The target is a DUF4926 domain-containing protein from Candidatus Omnitrophota, possibly a single domain of it. Its binding site spans several strands and their neighbouring loops, mixing hydrophobic, polar and charged side chains.

Target sequence: MSRNVILNIGDTIKYSGECTGIIEKIRIISTGNYIEQYEYNGNGEDIVLTLRNDHGITNLWLKDTSISKIF

The binder is an antibody Fv, and its starting sequences are: VH: QVHLVQSGSELKKPGASVKVSCKASGYTFTDYNMKWVRQAPGQGLEWMGWINPLSGNPAYAQGFTGRFVFSLDTSVDTAFLEISSLKTEDTGIYYCATNPYDPDDDDDFSVFALRVWGRGTLVTVSS VL: QSVLTQPPSASGTPGQSVNISCSGSSSLLGRNDVYWYQQLPGTAPKLLIYRNNKRLSGVPDRFSGSKSDTSASLAISGLRSEDEADYYCATFDYSQRAVLFGGGTKLTVL

A model of the two together, with the target as the first chain:
Amino acid sequence: MSRNVILNIGDTIKYSGECTGIIEKIRIISTGNYIEQYEYNGNGEDIVLTLRNDHGITNLWLKDTSISKIF
Amino acid sequence: QVHLVQSGSELKKPGASVKVSCKASGYTFTDYNMKWVRQAPGQGLEWMGWINPLSGNPAYAQGFTGRFVFSLDTSVDTAFLEISSLKTEDTGIYYCATNPYDPDDDDDFSVFALRVWGRGTLVTVSS
Amino acid sequence: QSVLTQPPSASGTPGQSVNISCSGSSSLLGRNDVYWYQQLPGTAPKLLIYRNNKRLSGVPDRFSGSKSDTSASLAISGLRSEDEADYYCATFDYSQRAVLFGGGTKLTVL
């Protein structure tokens, strides 16, 4: 996995093993701003993703979560 | 405040190329995709796609994966649309649009909201 | 595959109310939010309604939106001559990773 994974809204990611979701929102915790892309370099402690999946909406704090993009 | 300033009208012949610019100001350019929308004369709005200014990677809507190229220059916060091998059916107004977050709004915006639009660039292709 | 269908035209007289419809499949509208844009003659579109029923700051409260699983509606009460414009619904189609616009409705205020 590349250290510099660029996350964009609309991307499908795999997280927490085999869970998948589509990035609907990216929020910077420290400022409260919403952004449309984020360069993830392994440090996501200031980032929350809002994911859309088959079960609804999941908020994912990137601090302690492995993720990868799916095409 | 947030502004998108587009380059001026273009008159071209079939087979030529055109490059439309869209200069952004008033927000962090690399935080938000730049979106492109076409409107043919007398027609509705047509989504062309977007470009991610962090990666430089475009995403093209179906039907725009050939002769249409999105690019950008982050040193001057400018996005570009280039259309090659112009056809008369490429005649229309080309808009850039974006959606920077505004903390004074009551709600977040998703990828759907095109809050800020350029004035559009008319491209006319005629023989 | 995915389509948002709007009537091509609508009309009313000043002071009346009008509804502009936007139809789509339940797999599209049942899963996604709807946005409404106004395009005054000779100008760029501008966002009026986001997330089905929320007005952007500065939009008069006579504009309102609603959505069901297969349709959305833009309602305009107290019609004014300056409301004469083209109106577009839009949504994000996650299967195509693309914005989908309706065909547009030309509103004439007589």

All structures and binding outcomes here are computed by a model, not measured. Binder residues are labelled HC (heavy chain) or LC (light chain), and unlabelled residues belong to the target. Numbering is sequential along each chain. Each mutant is made from, and compared with, the best design so far, called the incumbent.

In the model, do HC tyrosine 32 to leucine and HC asparagine 33 to histidine tighten or loosen the complex?

Prediction: They loosen it, leaving no reliable pose. In the incumbent, HC Tyr32 lies against Tyr34, Ile35 and Glu36 and hydrogen-bonds to the Tyr34 backbone, while HC Asn33 bonds to Asn8 and Glu36. Leucine lacks the ring and hydroxyl, and histidine may crowd its neighbours.

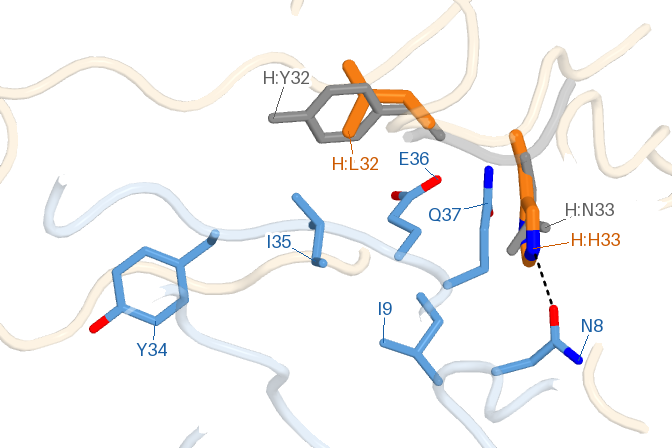
HC Tyr32 to leucine and HC Asn33 to histidine near Asn8 and Tyr34 to Gln37, with old side chains gray, new ones orange and the target blue. The close-ups each come from a single predicted structure, whose polar contacts are dashed; only those that persist from model to model count as bonds in the text.

Judge the mutant with HC tyrosine 32 to serine and HC leucine 54 to phenylalanine: does predicted binding drop?

Prediction: Yes, steeply, and its placement is uncertain. Serine is probably too small to cover the tyrosine's patch. HC Leu54 nestles among Ile6, Gln37, Tyr38 and Glu39, where a rigid ring may fit poorly.

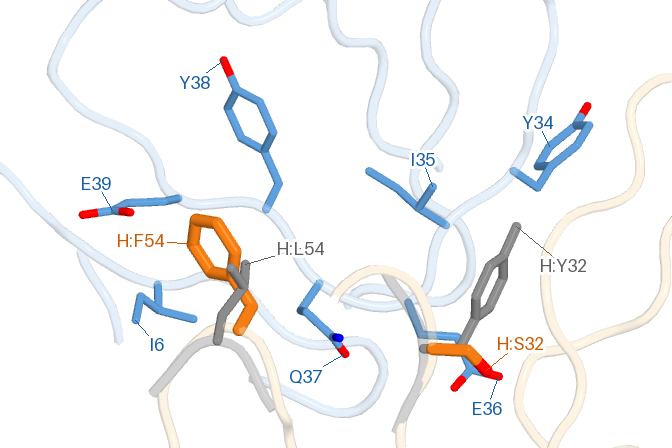
HC Tyr32 to serine and HC Leu54 to phenylalanine, overlaid on the earlier pose near Ile6 and Tyr34 to Glu39.

Is combining HC asparagine 57 to threonine, HC serine 110 to aspartate, LC arginine 97 to asparagine and LC valine 99 to aspartate a predicted gain of affinity?

Prediction: No, it greatly reduces affinity, and no dependable pose emerges. Of the original residues, only LC Arg97 has a steady contact, a hydrogen bond to the Gly10 backbone. The contacts leave so large a loss unexplained.

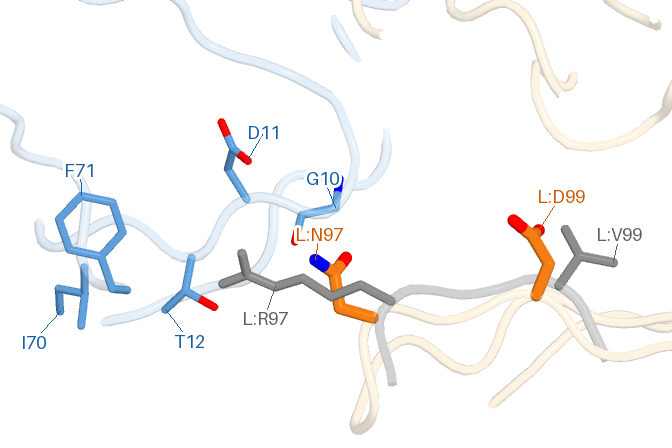
LC Arg97 to asparagine and LC Val99 to aspartate, overlaid on the earlier pose near Gly10, Asp11 and Thr12.

Do HC tyrosine 101 to alanine and LC arginine 31 to aspartate tighten or loosen the modelled complex?

Prediction: They loosen it greatly, and the model cannot settle on an arrangement. Alanine removes a ring that rests on the target's Asn33 and Tyr34. LC Arg31 has a backbone hydrogen bond to Arg52, and reversing its charge may disturb its loop.

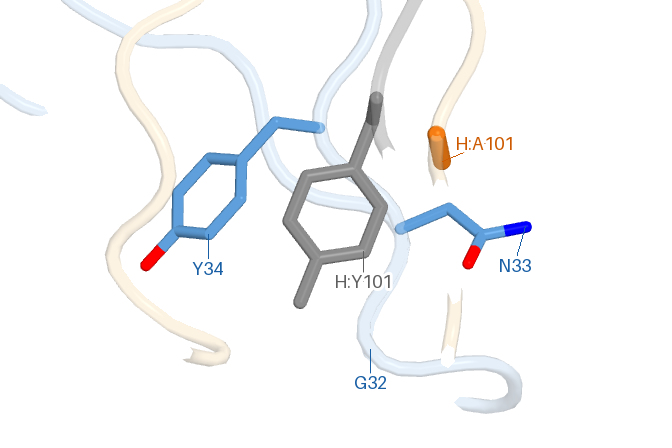
HC Tyr101 to alanine beside Gly32, Asn33 and Tyr34.

Judge HC tyrosine 32 to histidine with HC aspartate 108 to asparagine: does predicted binding drop?

Prediction: Yes, sharply, with no trustworthy pose. Histidine's shorter reach may miss the Tyr34 backbone, and neutral asparagine cannot keep the salt bridge from HC Asp108 to Lys25.

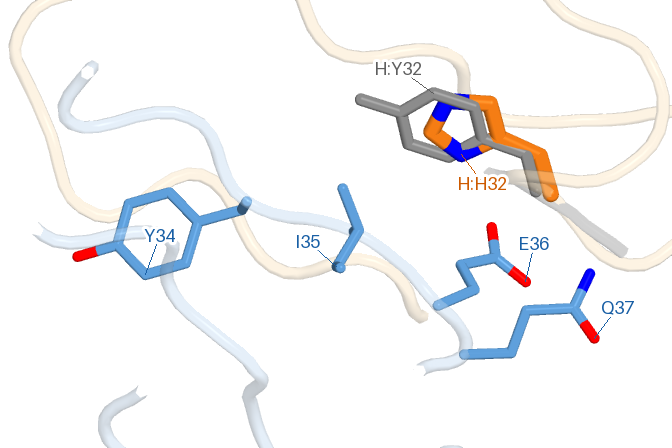
HC Tyr32 to histidine beside Tyr34, Ile35 and Glu36.

Are HC asparagine 33 to histidine, lysine 35 to tyrosine, tryptophan 50 to methionine and asparagine 52 to tyrosine together predicted to raise affinity?

Prediction: No, affinity falls far, and the pose is unresolved. The edits remove HC Lys35's salt bridge to Glu36 and add bulk where small asparagines meet Asn8, Glu36 and Gln37. Either could hurt. HC Trp50 only grazes Asn8 and Ile9.

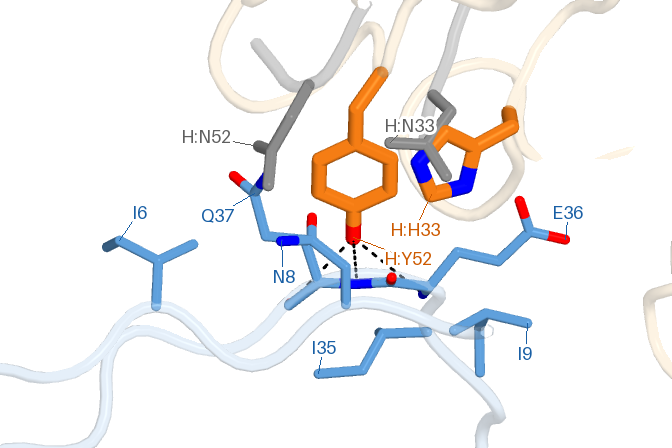
HC Asn33 to histidine and HC Asn52 to tyrosine near Asn8, Glu36 and Gln37.

In the model, do HC serine 110 to arginine and LC arginine 31 to glutamine tighten or loosen the complex?

Prediction: They loosen it, and the placement is doubtful. HC Ser110 has no steady contact, and glutamine could in principle keep LC Arg31's backbone bond to Arg52, so the cause is unclear.

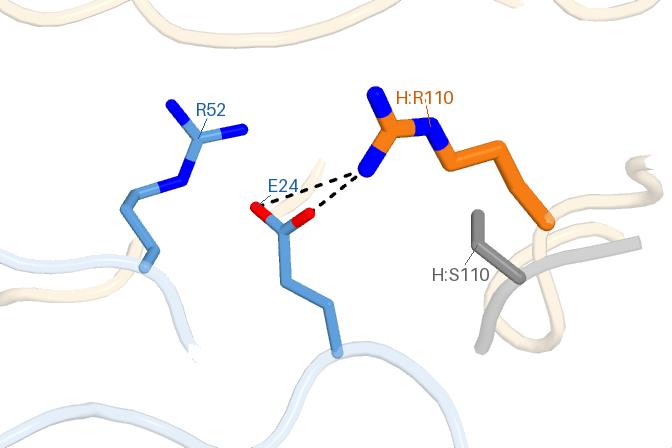
HC Ser110 to arginine near Glu24 and Arg52.

Judge HC leucine 54 to glycine with HC tyrosine 101 to methionine: does predicted binding drop?

Prediction: Yes, heavily, leaving the pose undetermined. Glycine offers no side chain to the patch around Ile6, and flexible methionine may be a poor substitute for a flat ring against Asn33 and Tyr34.

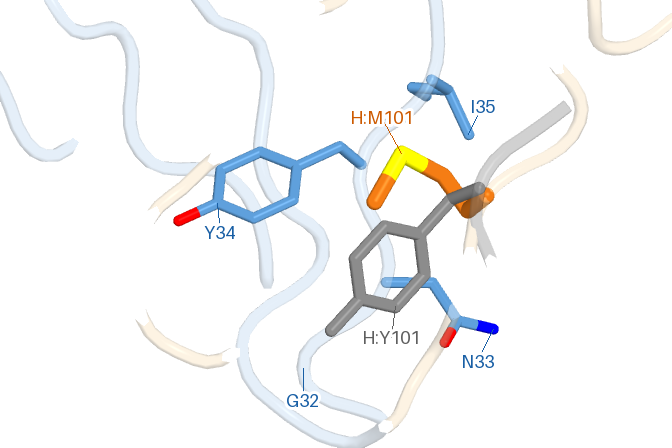
HC Tyr101 to methionine beside Asn33 and Tyr34.

Is combining HC aspartate 31 to asparagine, HC aspartate 107 to proline, HC phenylalanine 109 to tyrosine and LC arginine 97 to asparagine a predicted gain of affinity?

Prediction: Yes, affinity improves, and this mutant becomes the incumbent. Unlike the phenylalanine, which has no steady contact, HC Tyr109 leans on Tyr34, hydrogen-bonds to Glu36 and makes a backbone bond to Lys25. Its added hydroxyl suits a carboxylate partner, though no edit is tested alone.

HC Asn31 keeps its contacts with Ile35 and Glu36 but loses a bond to Gln37. HC Pro107 brushes Tyr34, and LC Asn97 gives up the bond to Gly10, which therefore seems dispensable. An unfavourable approach of LC Asp33 to Glu24 also disappears.

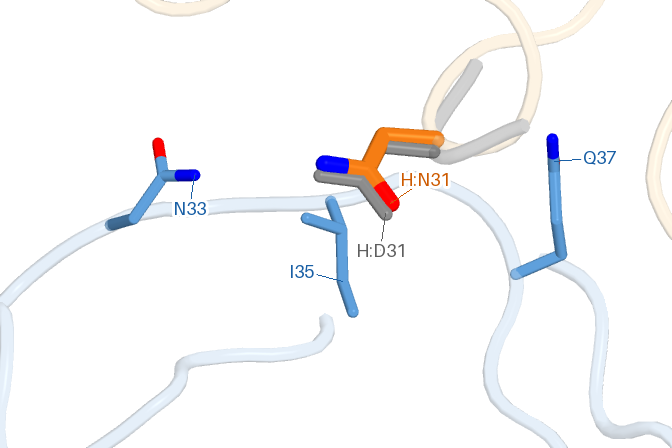
HC Asp31 to asparagine beside Asn33, Ile35 and Gln37.

Do HC tyrosine 32 to serine, HC tryptophan 50 to leucine, HC leucine 54 to methionine and LC asparagine 32 to histidine tighten or loosen the modelled complex?

Prediction: They loosen it, and the antibody sits differently. HC Ser32 holds none of the tyrosine's contacts, HC Leu50 loses the packing against Ile9, and HC Met54 lands on Phe71. LC His32 skims Asn33 and Tyr34 instead of Arg52. Changing several anchors probably unseats the original pose.

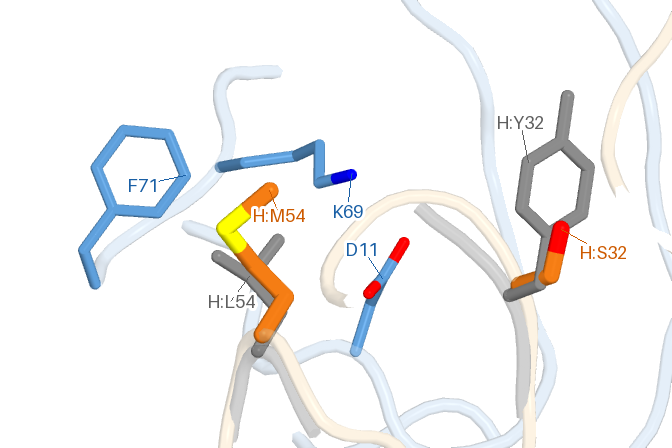
HC Tyr32 to serine and HC Leu54 to methionine near Asp11, Lys69 and Phe71, with the old binder overlaid on the new pose.

Judge HC asparagine 52 to glycine with HC proline 53 to asparagine: does predicted binding drop?

Prediction: No, it climbs, and both edits are carried forward. The old pair simply presses against Gln37. Now HC Gly52 hardly touches it, while HC Asn53, Leu54 and Ser55 each gain a backbone hydrogen bond to it and HC Thr30 loses one. Glycine adds room and flexibility, and replacing proline frees a backbone NH, plausibly letting this CDR-H2 loop cradle the glutamine.

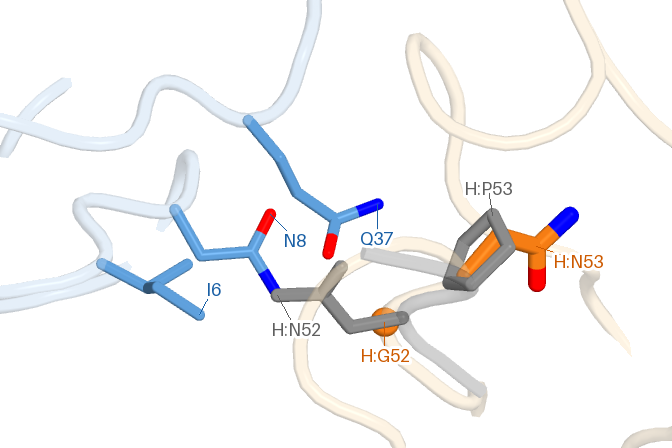
HC Asn52 to glycine and HC Pro53 to asparagine near Ile6, Asn8 and Gln37.

Are HC tyrosine 32 to isoleucine, HC glycine 52 to leucine, HC aspartate 108 to glutamate and LC tyrosine 94 to isoleucine together predicted to raise affinity?

Prediction: No, they reduce it greatly. HC Ile32 keeps Ile35 and Glu36 but loses Asn33 and Tyr34, and HC Glu108 loses a backbone bond to Lys25. LC Tyr94's packing on Ile22 and Arg52 fades to glancing contact, and its hydrogen bond to Glu24 goes. HC Leu52 adds packing on Asn8 and Gln37, which apparently cannot offset the lost polar bonds and rings.

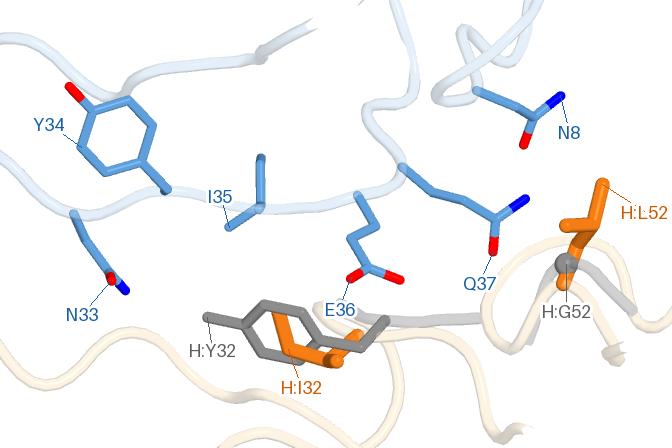
HC Tyr32 to isoleucine and HC Gly52 to leucine near Asn8 and Asn33 to Gln37.

In the model, do HC asparagine 53 to isoleucine and HC asparagine 99 to valine tighten or loosen the complex?

Prediction: They loosen it considerably. HC Ile53 keeps the backbone bond to Gln37, and HC Val99 and HC Asn33 now press on Glu36. However, HC Ser55 loses its backbone bond to Gln37, and HC Tyr32 loses its bond to the target's Asn33 and its packing on Tyr34. Branched hydrophobic side chains may distort this polar region.

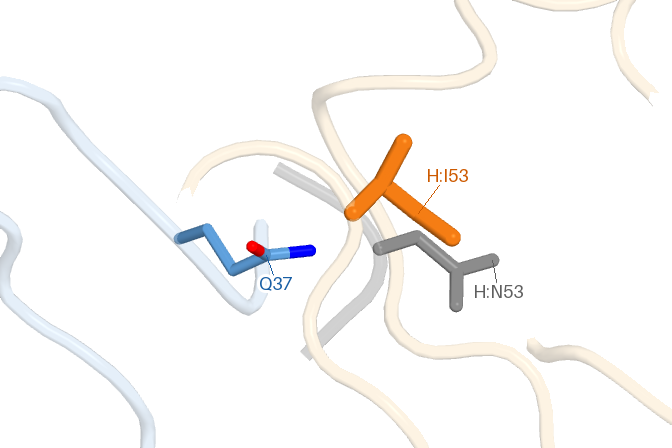
HC Asn53 to isoleucine beside Gln37.

Judge HC leucine 54 to valine with HC tyrosine 109 to phenylalanine: does predicted binding drop?

Prediction: Yes, severely, and no convincing pose remains. Shorter valine may not span Ile6, Gln37 and Tyr38. Phenylalanine lacks the hydroxyl to bond with Glu36, consistent with HC Tyr109 contributing to the earlier gain.

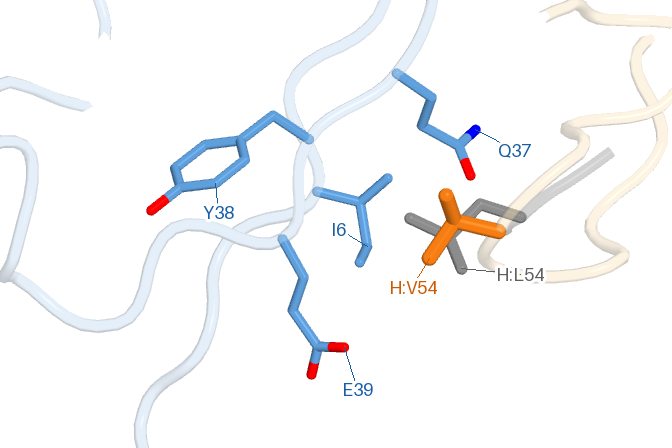
HC Leu54 to valine among Ile6, Gln37, Tyr38 and Glu39.

Is combining HC lysine 35 to glutamate, serine 55 to lysine, tyrosine 109 to methionine and valine 111 to glutamate a predicted gain of affinity?

Prediction: No, affinity plunges, and the model finds no secure placement. Glu36 loses its partners HC Lys35 and HC Tyr109 and probably faces repulsion, since HC Val111 also lies against it, beside Ile9 and Glu24. Lysine may crowd HC Ser55's spot by Ile6 and Gln37.

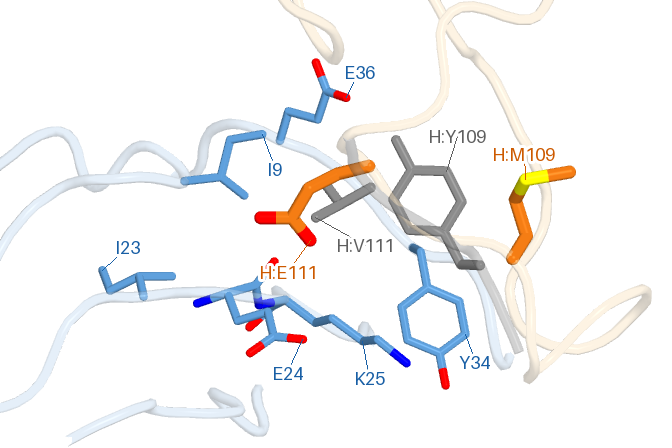
HC Tyr109 to methionine and HC Val111 to glutamate, overlaid on the earlier pose near Ile9, Glu24, Tyr34 and Glu36.

Do HC phenylalanine 112 to histidine and LC asparagine 32 to glutamate tighten or loosen the modelled complex?

Prediction: They tighten it, making this mutant the incumbent. LC Glu32 turns a faint touch on Arg52 into a salt bridge. That charge pairing plausibly outweighs two losses: HC Phe112's packing on Ile9 and LC Arg31's backbone bond to Arg52.

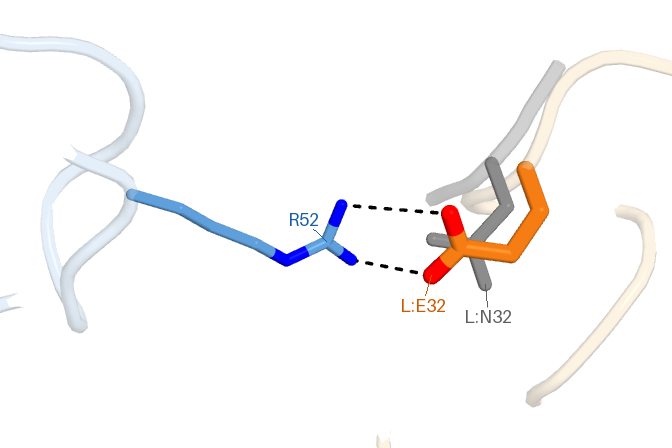
LC Asn32 to glutamate beside Arg52.

Judge HC asparagine 31 to valine with HC valine 111 to arginine: does predicted binding drop?

Prediction: Yes, by a wide margin. HC Val31 preserves the asparagine's contacts, while HC Arg111 stays on Ile9 and adds a salt bridge to Glu24, which LC Tyr94 also engages. HC Tyr32 loses its bond to Asn33, and HC Leu54 leaves Tyr38. These shifts hardly explain the drop, though burying a bulky, charged side chain may be costly.

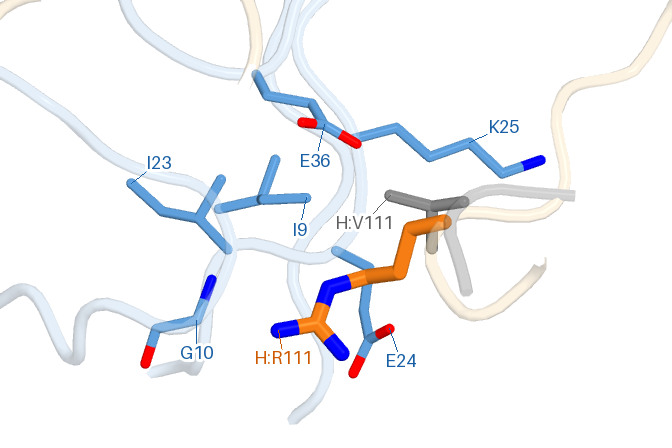
HC Val111 to arginine near Ile9, Glu24 and Glu36.

Are HC tyrosine 101 to phenylalanine and LC arginine 51 to serine together predicted to raise affinity?

Prediction: No, affinity is about unchanged, so the incumbent stays. HC Phe101 still rests on Asn33 and Tyr34, suggesting that the ring matters more than the hydroxyl. LC Ser51 removes a positive charge near Lys25 without evident benefit.

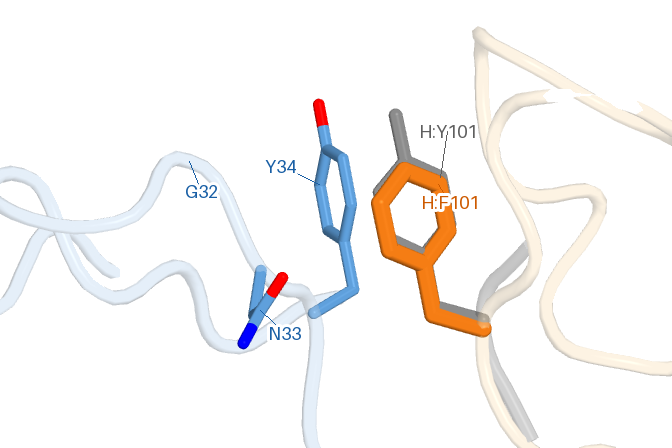
HC Tyr101 to phenylalanine beside Gly32, Asn33 and Tyr34.

The best design overall carries HC Asn31, Gly52, Asn53, Pro107, Tyr109 and His112, with LC Glu32 and Asn97. It is predicted to bind far better than the start, with a confidently modelled interface.

Final sequences: VH: QVHLVQSGSELKKPGASVKVSCKASGYTFTNYNMKWVRQAPGQGLEWMGWIGNLSGNPAYAQGFTGRFVFSLDTSVDTAFLEISSLKTEDTGIYYCATNPYDPDDDPDYSVHALRVWGRGTLVTVSS VL: QSVLTQPPSASGTPGQSVNISCSGSSSLLGREDVYWYQQLPGTAPKLLIYRNNKRLSGVPDRFSGSKSDTSASLAISGLRSEDEADYYCATFDYSQNAVLFGGGTKLTVL

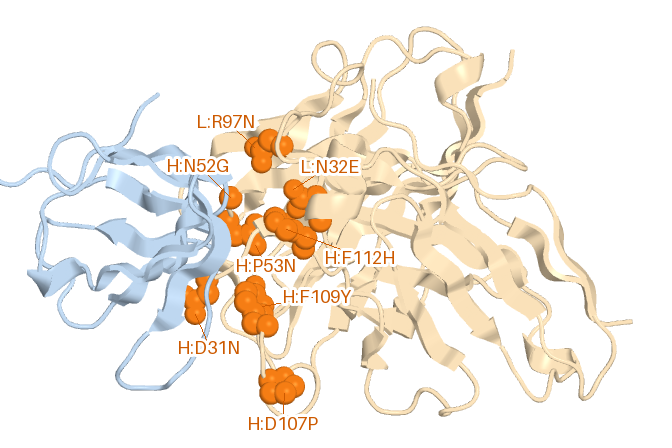
The final complex, with the target pale blue, the binder pale orange and side chains that differ from the start as orange spheres.

The predictions favor a binder that grips the target from Asn33 to Gln37, although edits made in groups leave individual roles inferred. Tyr34 suits surrounding aromatic rings: tyrosines at HC 32 and 109, where hydroxyls can also bond, and tyrosine or phenylalanine at HC 101. Glu36 pairs with HC Lys35 and HC Tyr109. Gln37 suits backbone hydrogen bonds from HC 31 and from a CDR-H2 loop with glycine at HC 52 and asparagine at HC 53.

Around that core, the model favors HC Leu54 and Ser55 against Ile6, HC Val111 against Ile9, HC Asp108 by Lys25, LC Tyr94 against Ile22 and Arg52, and LC Glu32 opposite Arg52. It disfavors mutants that replace HC Tyr32 or HC Leu54, strip the ring from HC 101, put bulk at HC 52, place acids near Glu36, or give HC 111 a charge of either sign.